# A nanobody against a Bacillus initiation factor 2B family protein

The surface this nanobody covers has two parts: one face of a helix near the end of the target sequence, and an N-terminal loop that runs into a short strand. The target is an initiation factor 2B subunit 1/2 family protein from Bacillus, possibly a single domain of it. All structures and outcomes here are computed predictions, and none has been tested at the bench.

Target sequence: MNIQPTFSQSVEWKDNYIQLLNQQALPERTEYLKLTSIEEVYDSIVTLKVTEERDIRVTAAFGLALAALAYPACDLEEWRAQLKADRDYLEKSNPTVNKLSSCLDRMMQSITDAKTINEAKTDLIHEAIKIQIQEENE

Starting nanobody: QVKLEESGGGLVQAGGSLRLSCAASGRTSSIIVMGWFRQTPGKERELVAAIFWSDGFTHYADSVKGRFTISRDNAKSTVYLQMNSLKPEDTAVYYCAAKAWGPDGNYWGPGTQVTVSS

Modelled complex:
Amino acid sequence: MNIQPTFSQSVEWKDNYIQLLNQQALPERTEYLKLTSIEEVYDSIVTLKVTEERDIRVTAAFGLALAALAYPACDLEEWRAQLKADRDYLEKSNPTVNKLSSCLDRMMQSITDAKTINEAKTDLIHEAIKIQIQEENE
Amino acid sequence: QVKLEESGGGLVQAGGSLRLSCAASGRTSSIIVMGWFRQTPGKERELVAAIFWSDGFTHYADSVKGRFTISRDNAKSTVYLQMNSLKPEDTAVYYCAAKAWGPDGNYWGPGTQVTVSS
Repeated sequence: MNIQPTFSQSVEWKDNYIQLLNQQALPERTEYLKLTSIEEVYDSIVTLKVTEERDIRVTAAFGLALAALAYPACDLEEWRAQLKADRDYLEKSNPTVNKLSSCLDRMMQSITDAKTINEAKTDLIHEAIKIQIQEENE
Repeated sequence: QVKLEESGGGLVQAGGSLRLSCAASGRTSSIIVMGWFRQTPGKERELVAAIFWSDGFTHYADSVKGRFTISRDNAKSTVYLQMNSLKPEDTAVYYCAAKAWGPDGNYWGPGTQVTVSS
């Protein structure tokens, strides 16, 4: 996998996975992890592969979007219920991170007006990217 | 499948203005966000400004707030960066960037030099 310039150095959405800079390998080497499931996202936060609070919030936001892409066929209400459960799961990954809960709530709010699952998936990914862009300097 | 080309860079006196343009071609309907990064030698690229394609949401680095304005023209698939009150610290290569749907959905222009002399 080629490493291309991105809007963020630490966390990047790659269409169907998250590329995460492994901060545990620094400074000895630069290593990127490929996160393909919400469990891998959770584990990366718990095991301190990502440590800056802004990067944890962004990683969790993309983790929620990643999970939502994989839900089995269901109606929109069931899809929302799975998303809520996964939102709660990610919140537990590091209860000491400032604004993690509100970041995940922002993700949930982004899909309030969606009419279809495909619209909701698009809304989640767009919102995670906005969070990332806003976190870039703060 | 998206190509970005910058224009509008150059040499300007401190306090002056420049306007950068970035034209996107190809599958421009897949664009999510476009923006500008800048880089000085020996440093990593830093985000300057970004604009979200669908709703016009904008974000600016603290160092340029109030001086720079990002805008878009959806009909021309073009993003502009109006740079006012330029300082020598703004001297850098400015890169247009886009994130789009699809594999390897990060795109960059070749960059344009902006030089601000005192």

Numbering runs sequentially along each chain and follows no antibody scheme. The target helix presents two hydrophobic side chains, Ile129 and Ile133, bordered by His126, Lys130 and Gln134. All three CDRs of the starting nanobody meet this helix, while its framework residues Phe37 and Trp108 lie against the target loop from Pro5 to Phe7. Each variant is built from, and compared with, the best design so far, called the working design.

## CDR2 and CDR3 along the helix

Changing the binder's Phe52 to Trp, in CDR2, is predicted to be strongly deleterious. Phe52 rests against target Ile129 and Lys130, and with Trp in its place the nanobody cannot be positioned reliably. The larger ring may not fit against the helix, though there are no dependable new contacts to confirm this.

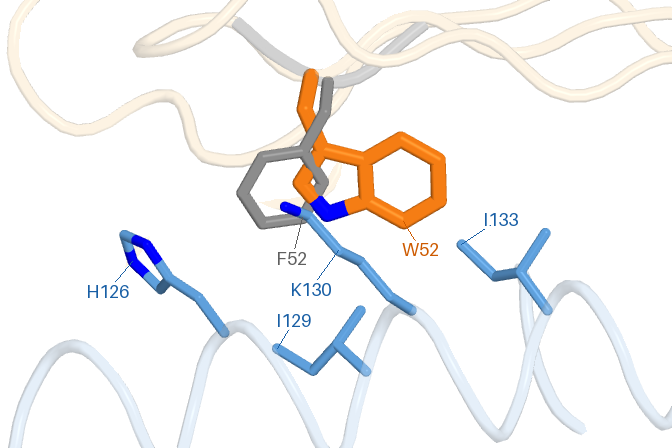
Phe52 to Trp, with the old side chain in gray, the new one in orange, and target His126, Ile129, Lys130 and Ile133 in blue. Dashes in these pictures mark polar contacts in a single prediction; some don't hold up in repeat predictions, and the text doesn't count them.

A variant combining Phe57 to Leu in CDR2 with Ala98 to Tyr in CDR3 ranks about level with the working design and is not kept. Leu57 still reaches target Lys130 but loses Gln134, and binder Ala50 loses contact with target Ile133. Position 98 only grazes target Phe7 as either Ala or Tyr, so the added ring finds little to do at the interface.

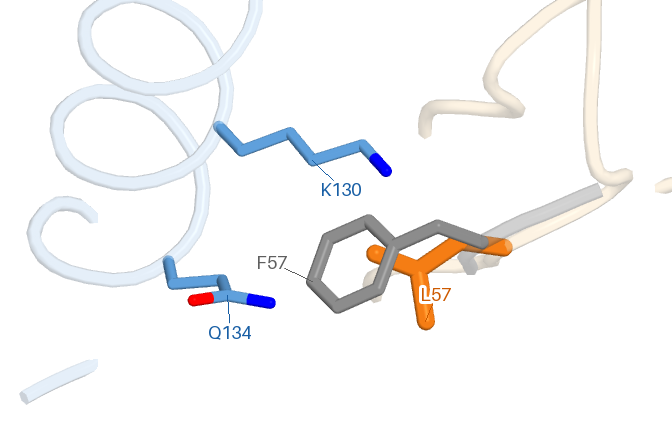
Phe57 to Leu, beside target Lys130 and Gln134.

Trp101 to Tyr, in CDR3, is expected to enhance affinity. The indole lies across target Thr122, Ile125 and His126, whereas the smaller phenol makes a hydrogen bond to His126. This end of the helix appears to reward a well-placed polar group more than broad nonpolar cover. Tyr101 enters the working design.

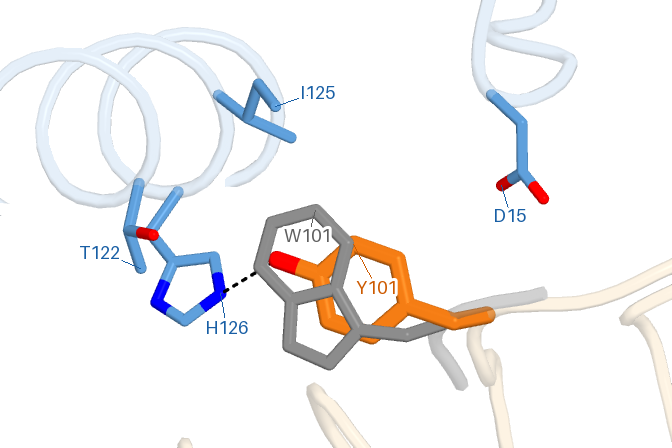
Trp101 to Tyr, with target Asp15, Thr122, Ile125 and His126.

With Ala50 to Asn in CDR2, the nanobody is far less likely to bind, by the model. The alanine methyl sits against target Ile133 in the starting complex, and the variant yields no trustworthy binding geometry. A larger, polar amide plausibly lacks both room and hydrogen-bond partners beside that isoleucine.

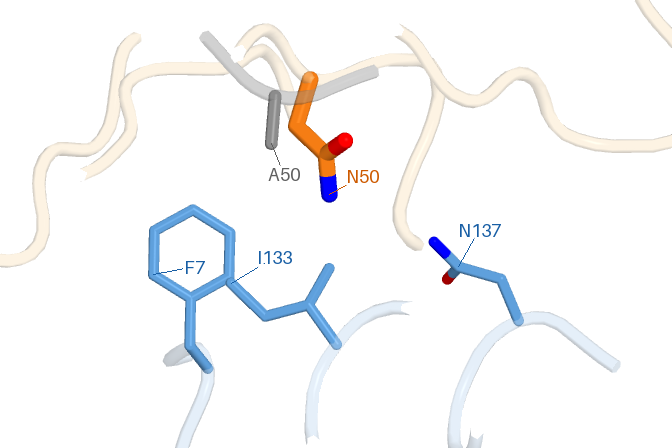
Ala50 to Asn, with target Phe7, Ile133 and Asn137.

The CDR2 substitution Phe57 to Trp is predicted to be beneficial. In the working design Phe57 reaches only target Lys130, while the indole spans Lys130, Ile133 and Gln134. Elsewhere, the backbone of binder Leu47 gains a hydrogen bond to target Asn137, and binder Phe52 trades Ile133 for His126. Binder Ala97 and Asn106 lose their respective links to target Phe7 and Glu12, but wider coverage of the helix seems to outweigh that. Trp57 is carried forward.

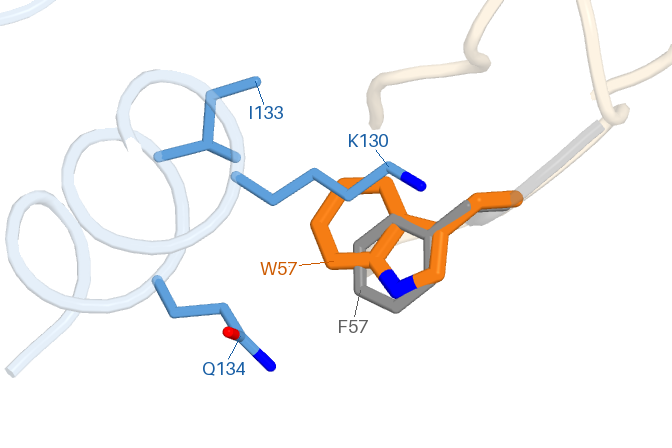
Phe57 to Trp, with target Lys130, Ile133 and Gln134.

## Charged side chains facing the helix

Lys99 to Met, in CDR3, is predicted to be neutral. Both side chains touch target Ile129, and Met also reaches Phe7. The salt bridge that Lys99 makes with target Glu12 in the starting complex is already absent from the working design, which may be why the charge is dispensable. Lys99 stays in place.

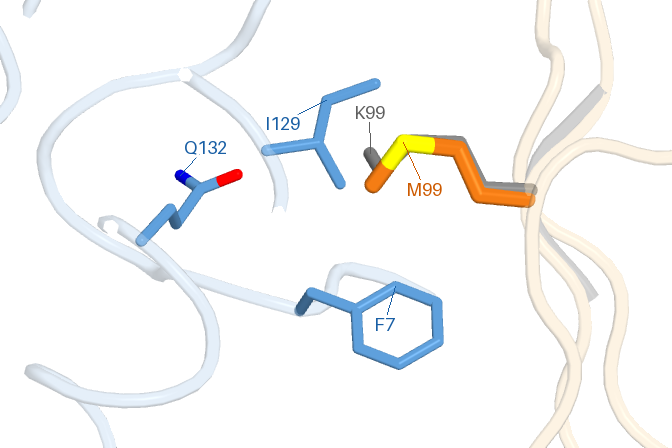
Lys99 to Met, with target Phe7, Ile129 and Gln132.

The variant with Asp55 to Thr in CDR2 ranks far lower. Asp55 forms a salt bridge with target Lys130, and the uncharged Thr holds no lasting contact. The binder's framework also loses contacts from Phe37 to target Phe7 and from Leu47 to Asn137, although binder Arg45 gains target Pro5 and Asn106 bonds to Glu12. The missing charge pair is the likeliest cause of the drop.

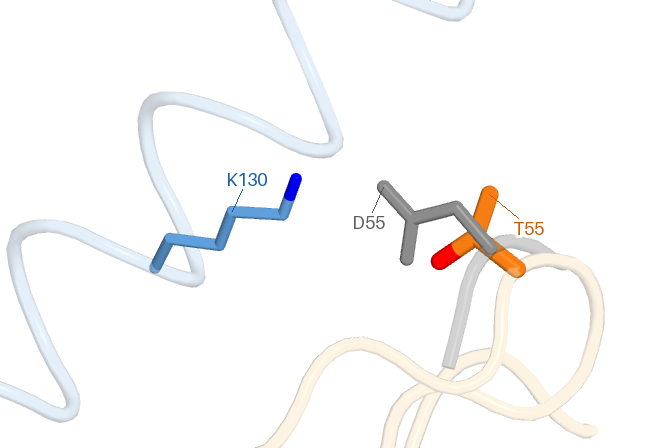
Asp55 to Thr, beside target Lys130.

## The helix and the neighboring strand

Together, Trp57 to Phe in CDR2 and Asn106 to Thr in CDR3 are expected to reduce affinity. Phe57 gives up target Ile133 and Gln134, and the binder's backbone hydrogen bonds from Leu47 to Asn137 and from Gly102 to Asp15 disappear. Where Asn106 only brushes target Glu12, Thr hydrogen-bonds to it and touches Phe7, and binder Lys99 regains its salt bridge. The result fits the earlier preference for Trp57, but the effect of Thr106 alone is unknown.

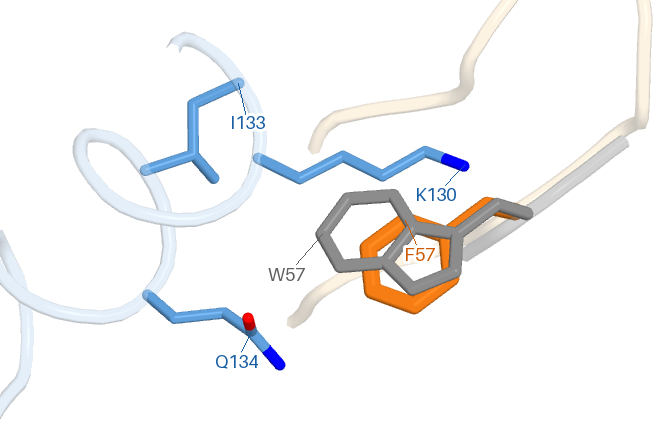
Trp57 to Phe, with target Lys130, Ile133 and Gln134.

Pairing Lys99 to Ile with Asn106 to Tyr, both in CDR3, is predicted to be advantageous. Ile99 keeps the contact with target Ile129. Tyr106 reaches much further than Asn, lying against Glu12 and Trp13 of the target strand and hydrogen-bonding to both the Trp13 backbone and Gln132 of the helix. Binder Tyr95 picks up target Gln4, while His59 packs less closely with Asn137. Bridging strand and helix is an attractive explanation, though neither substitution is tested alone. Both join the working design.

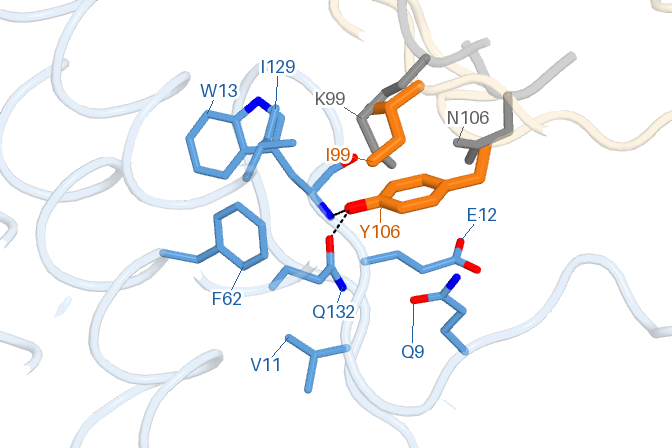
Asn106 to Tyr and Lys99 to Ile, with target Glu12, Trp13, Ile129 and Gln132 among the residues drawn.

Back in CDR2, Phe52 to Gln is predicted to be severely damaging. Gln still meets target His126 and Lys130 but loses Ile129, and binder Tyr95 parts from Gln4. Taken with the Trp result, this suggests that position 52 needs a hydrophobic group of about the size of a phenyl ring.

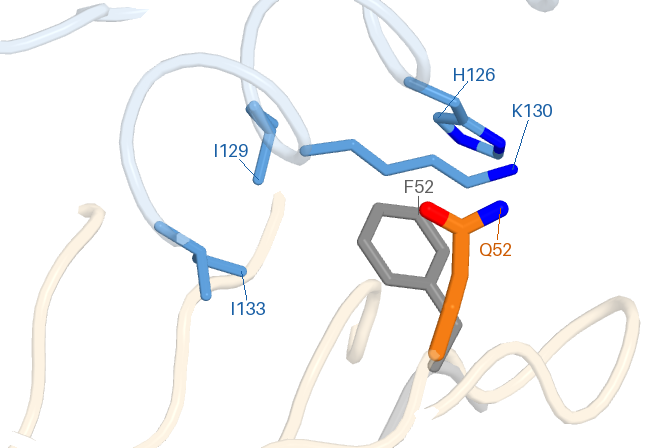
Phe52 to Gln, with target His126, Ile129, Lys130 and Ile133.

Trp57 to Tyr together with Tyr106 to Asn makes the nanobody much less likely to bind, by the model. Tyr57 keeps target Lys130 and hydrogen-bonds to Gln134 but does not reach Ile133. Asn106 engages only target Glu12, giving up Trp13 and Gln132, and binder Gly102 loses its bond to Asp15. Both side chains cover less of the target, and the cost cannot be divided between them.

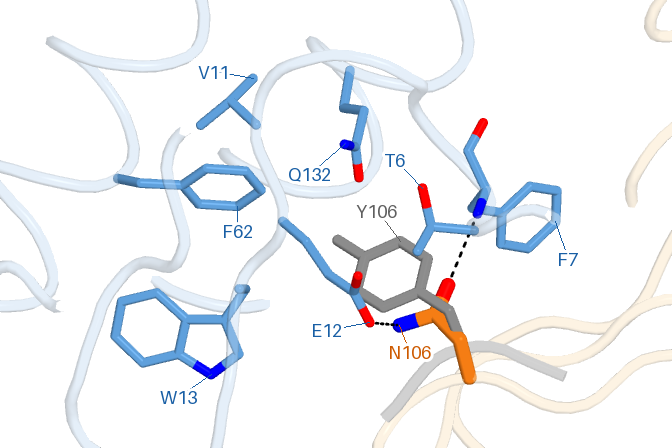
Tyr106 to Asn, with target residues including Phe7, Glu12, Trp13 and Gln132.

The CDR3 variant Ile99 to Tyr ranks lower. Tyr retains target Ile129, adds contact with Trp13 and hydrogen-bonds to that residue's backbone. However, the binder's framework lets go of target Glu136, losing both the Phe37 contact and the Arg45 salt bridge. A bulky ring here may shift the nanobody, so that a local gain costs more elsewhere.

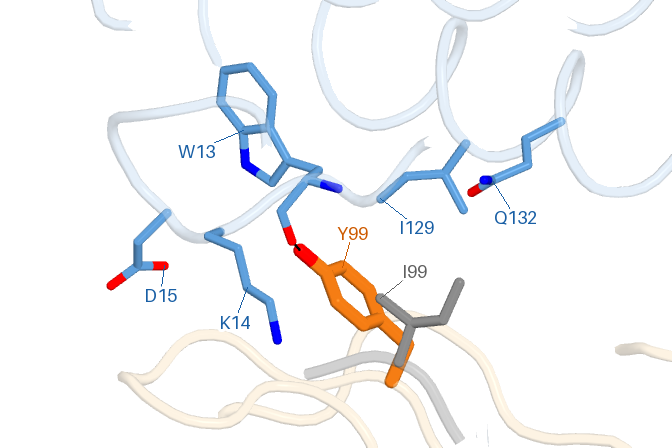
Ile99 to Tyr, with target Trp13, Lys14, Asp15, Ile129 and Gln132.

## Around the rim of the site

Gly102 to Ala, in CDR3, is predicted to be tolerated, with no real gain. The glycine backbone hydrogen-bonds to target Asp15, whereas Ala has no persistent partner, and binder Tyr95 loses Gln4. Neither contact seems to matter much by itself. The working design keeps Gly102.

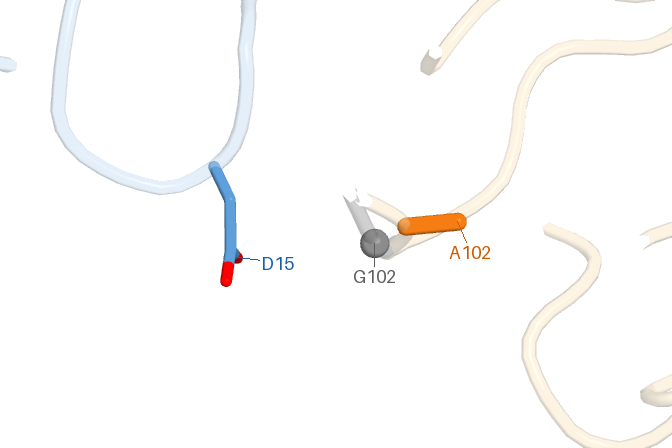
Gly102 to Ala, beside target Asp15.

In CDR2, Asp55 to Gln is expected to reduce affinity sharply. Gln can hydrogen-bond but cannot replace the salt bridge to target Lys130, and the placement of the nanobody becomes uncertain. Since Thr and Gln differ in shape yet both fare badly, the negative charge is probably what matters.

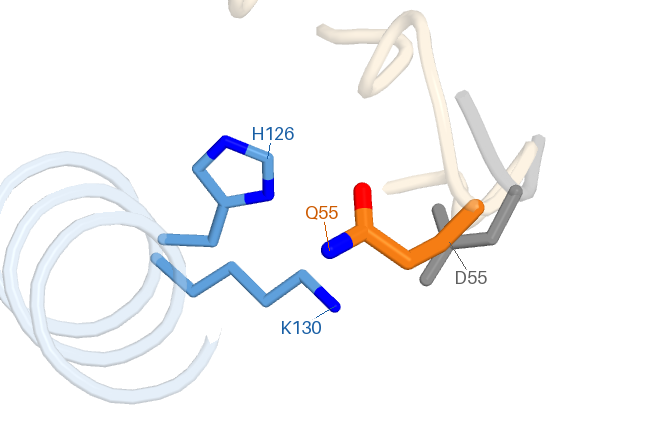
Asp55 to Gln, with the variant laid onto the earlier design's pose beside target His126 and Lys130.

Pro103 to Ala, in CDR3, leaves the ranking essentially unchanged and is not adopted. Pro only skims target Lys14 and Asp15, while the Ala backbone hydrogen-bonds to Lys14. In the framework, Arg45 gains a hydrogen bond to target Gln9 and Tyr95 exchanges Gln4 for Phe7. Hydrogen bonds at a rim compete with water, which may explain why these add so little.

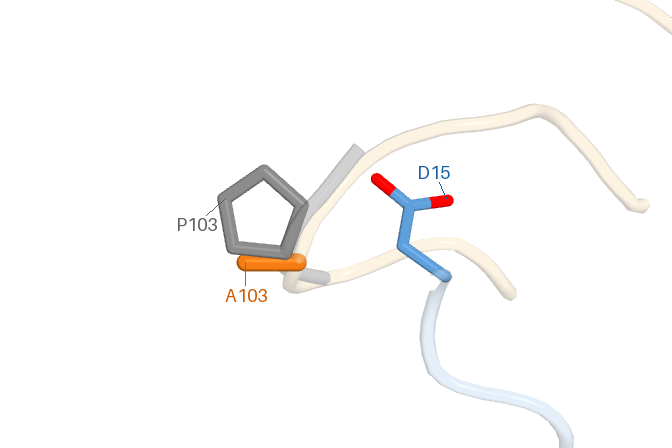
Pro103 to Ala, beside target Asp15.

The combination of Ile32 to Thr in CDR1 and Tyr106 to Thr in CDR3 is predicted to be highly deleterious. Ile32 nestles against target His126 and Ile129, whereas Thr32 scarcely reaches Ile129. Thr106 touches target Phe7 in place of Glu12, Trp13 and Gln132, and the salt bridge from binder Arg45 to Glu136 is lost. Either substitution, or both, could be responsible.

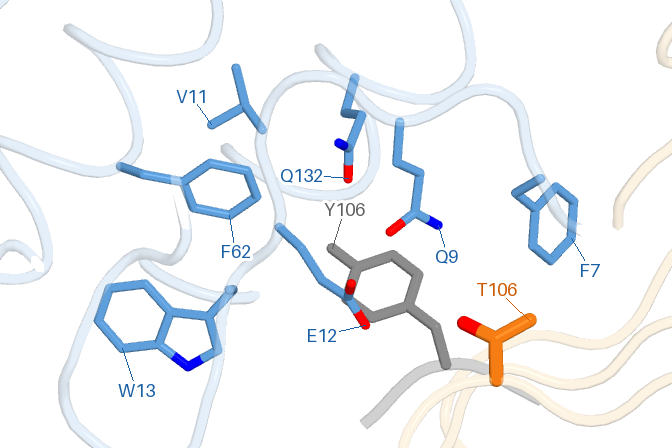
Tyr106 to Thr, with target residues including Phe7, Glu12, Trp13 and Gln132.

## The whole interface

The best design carries Phe57 to Trp, Lys99 to Ile, Trp101 to Tyr and Asn106 to Tyr. It ranks far higher than the starting nanobody, and its interface is predicted with confidence.

Final nanobody: QVKLEESGGGLVQAGGSLRLSCAASGRTSSIIVMGWFRQTPGKERELVAAIFWSDGWTHYADSVKGRFTISRDNAKSTVYLQMNSLKPEDTAVYYCAAIAYGPDGYYWGPGTQVTVSS

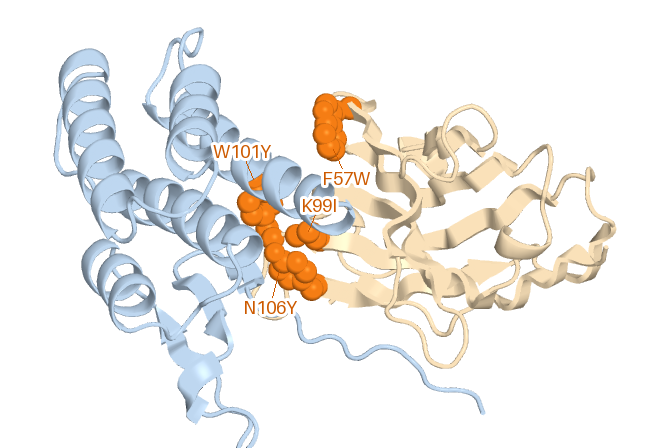
The final complex, with the target in pale blue, the binder in pale orange and the side chains that differ from the start as orange spheres.

Against the target helix, the predictions favor closely fitted hydrophobic side chains over Ile129 and Ile133: a small Ala at binder position 50, Phe at 52 and a broad Trp at 57. Beside these they favor Asp55, to pair with target Lys130, and Tyr101, to hydrogen-bond with His126. Between strand and helix they favor Tyr106 together with a nonaromatic side chain such as Ile at 99. The support for Tyr106, like that for keeping Ile32, comes only from paired substitutions.

The predictions argue against removing the charge at binder position 55, putting a polar amide at 50 or 52, enlarging the ring at 52 or introducing one at 99. The framework contacts with target Glu136 and Asn137 also look worth preserving. Binder positions 102 and 103 each accept Ala with little predicted effect, so they appear to offer the most freedom.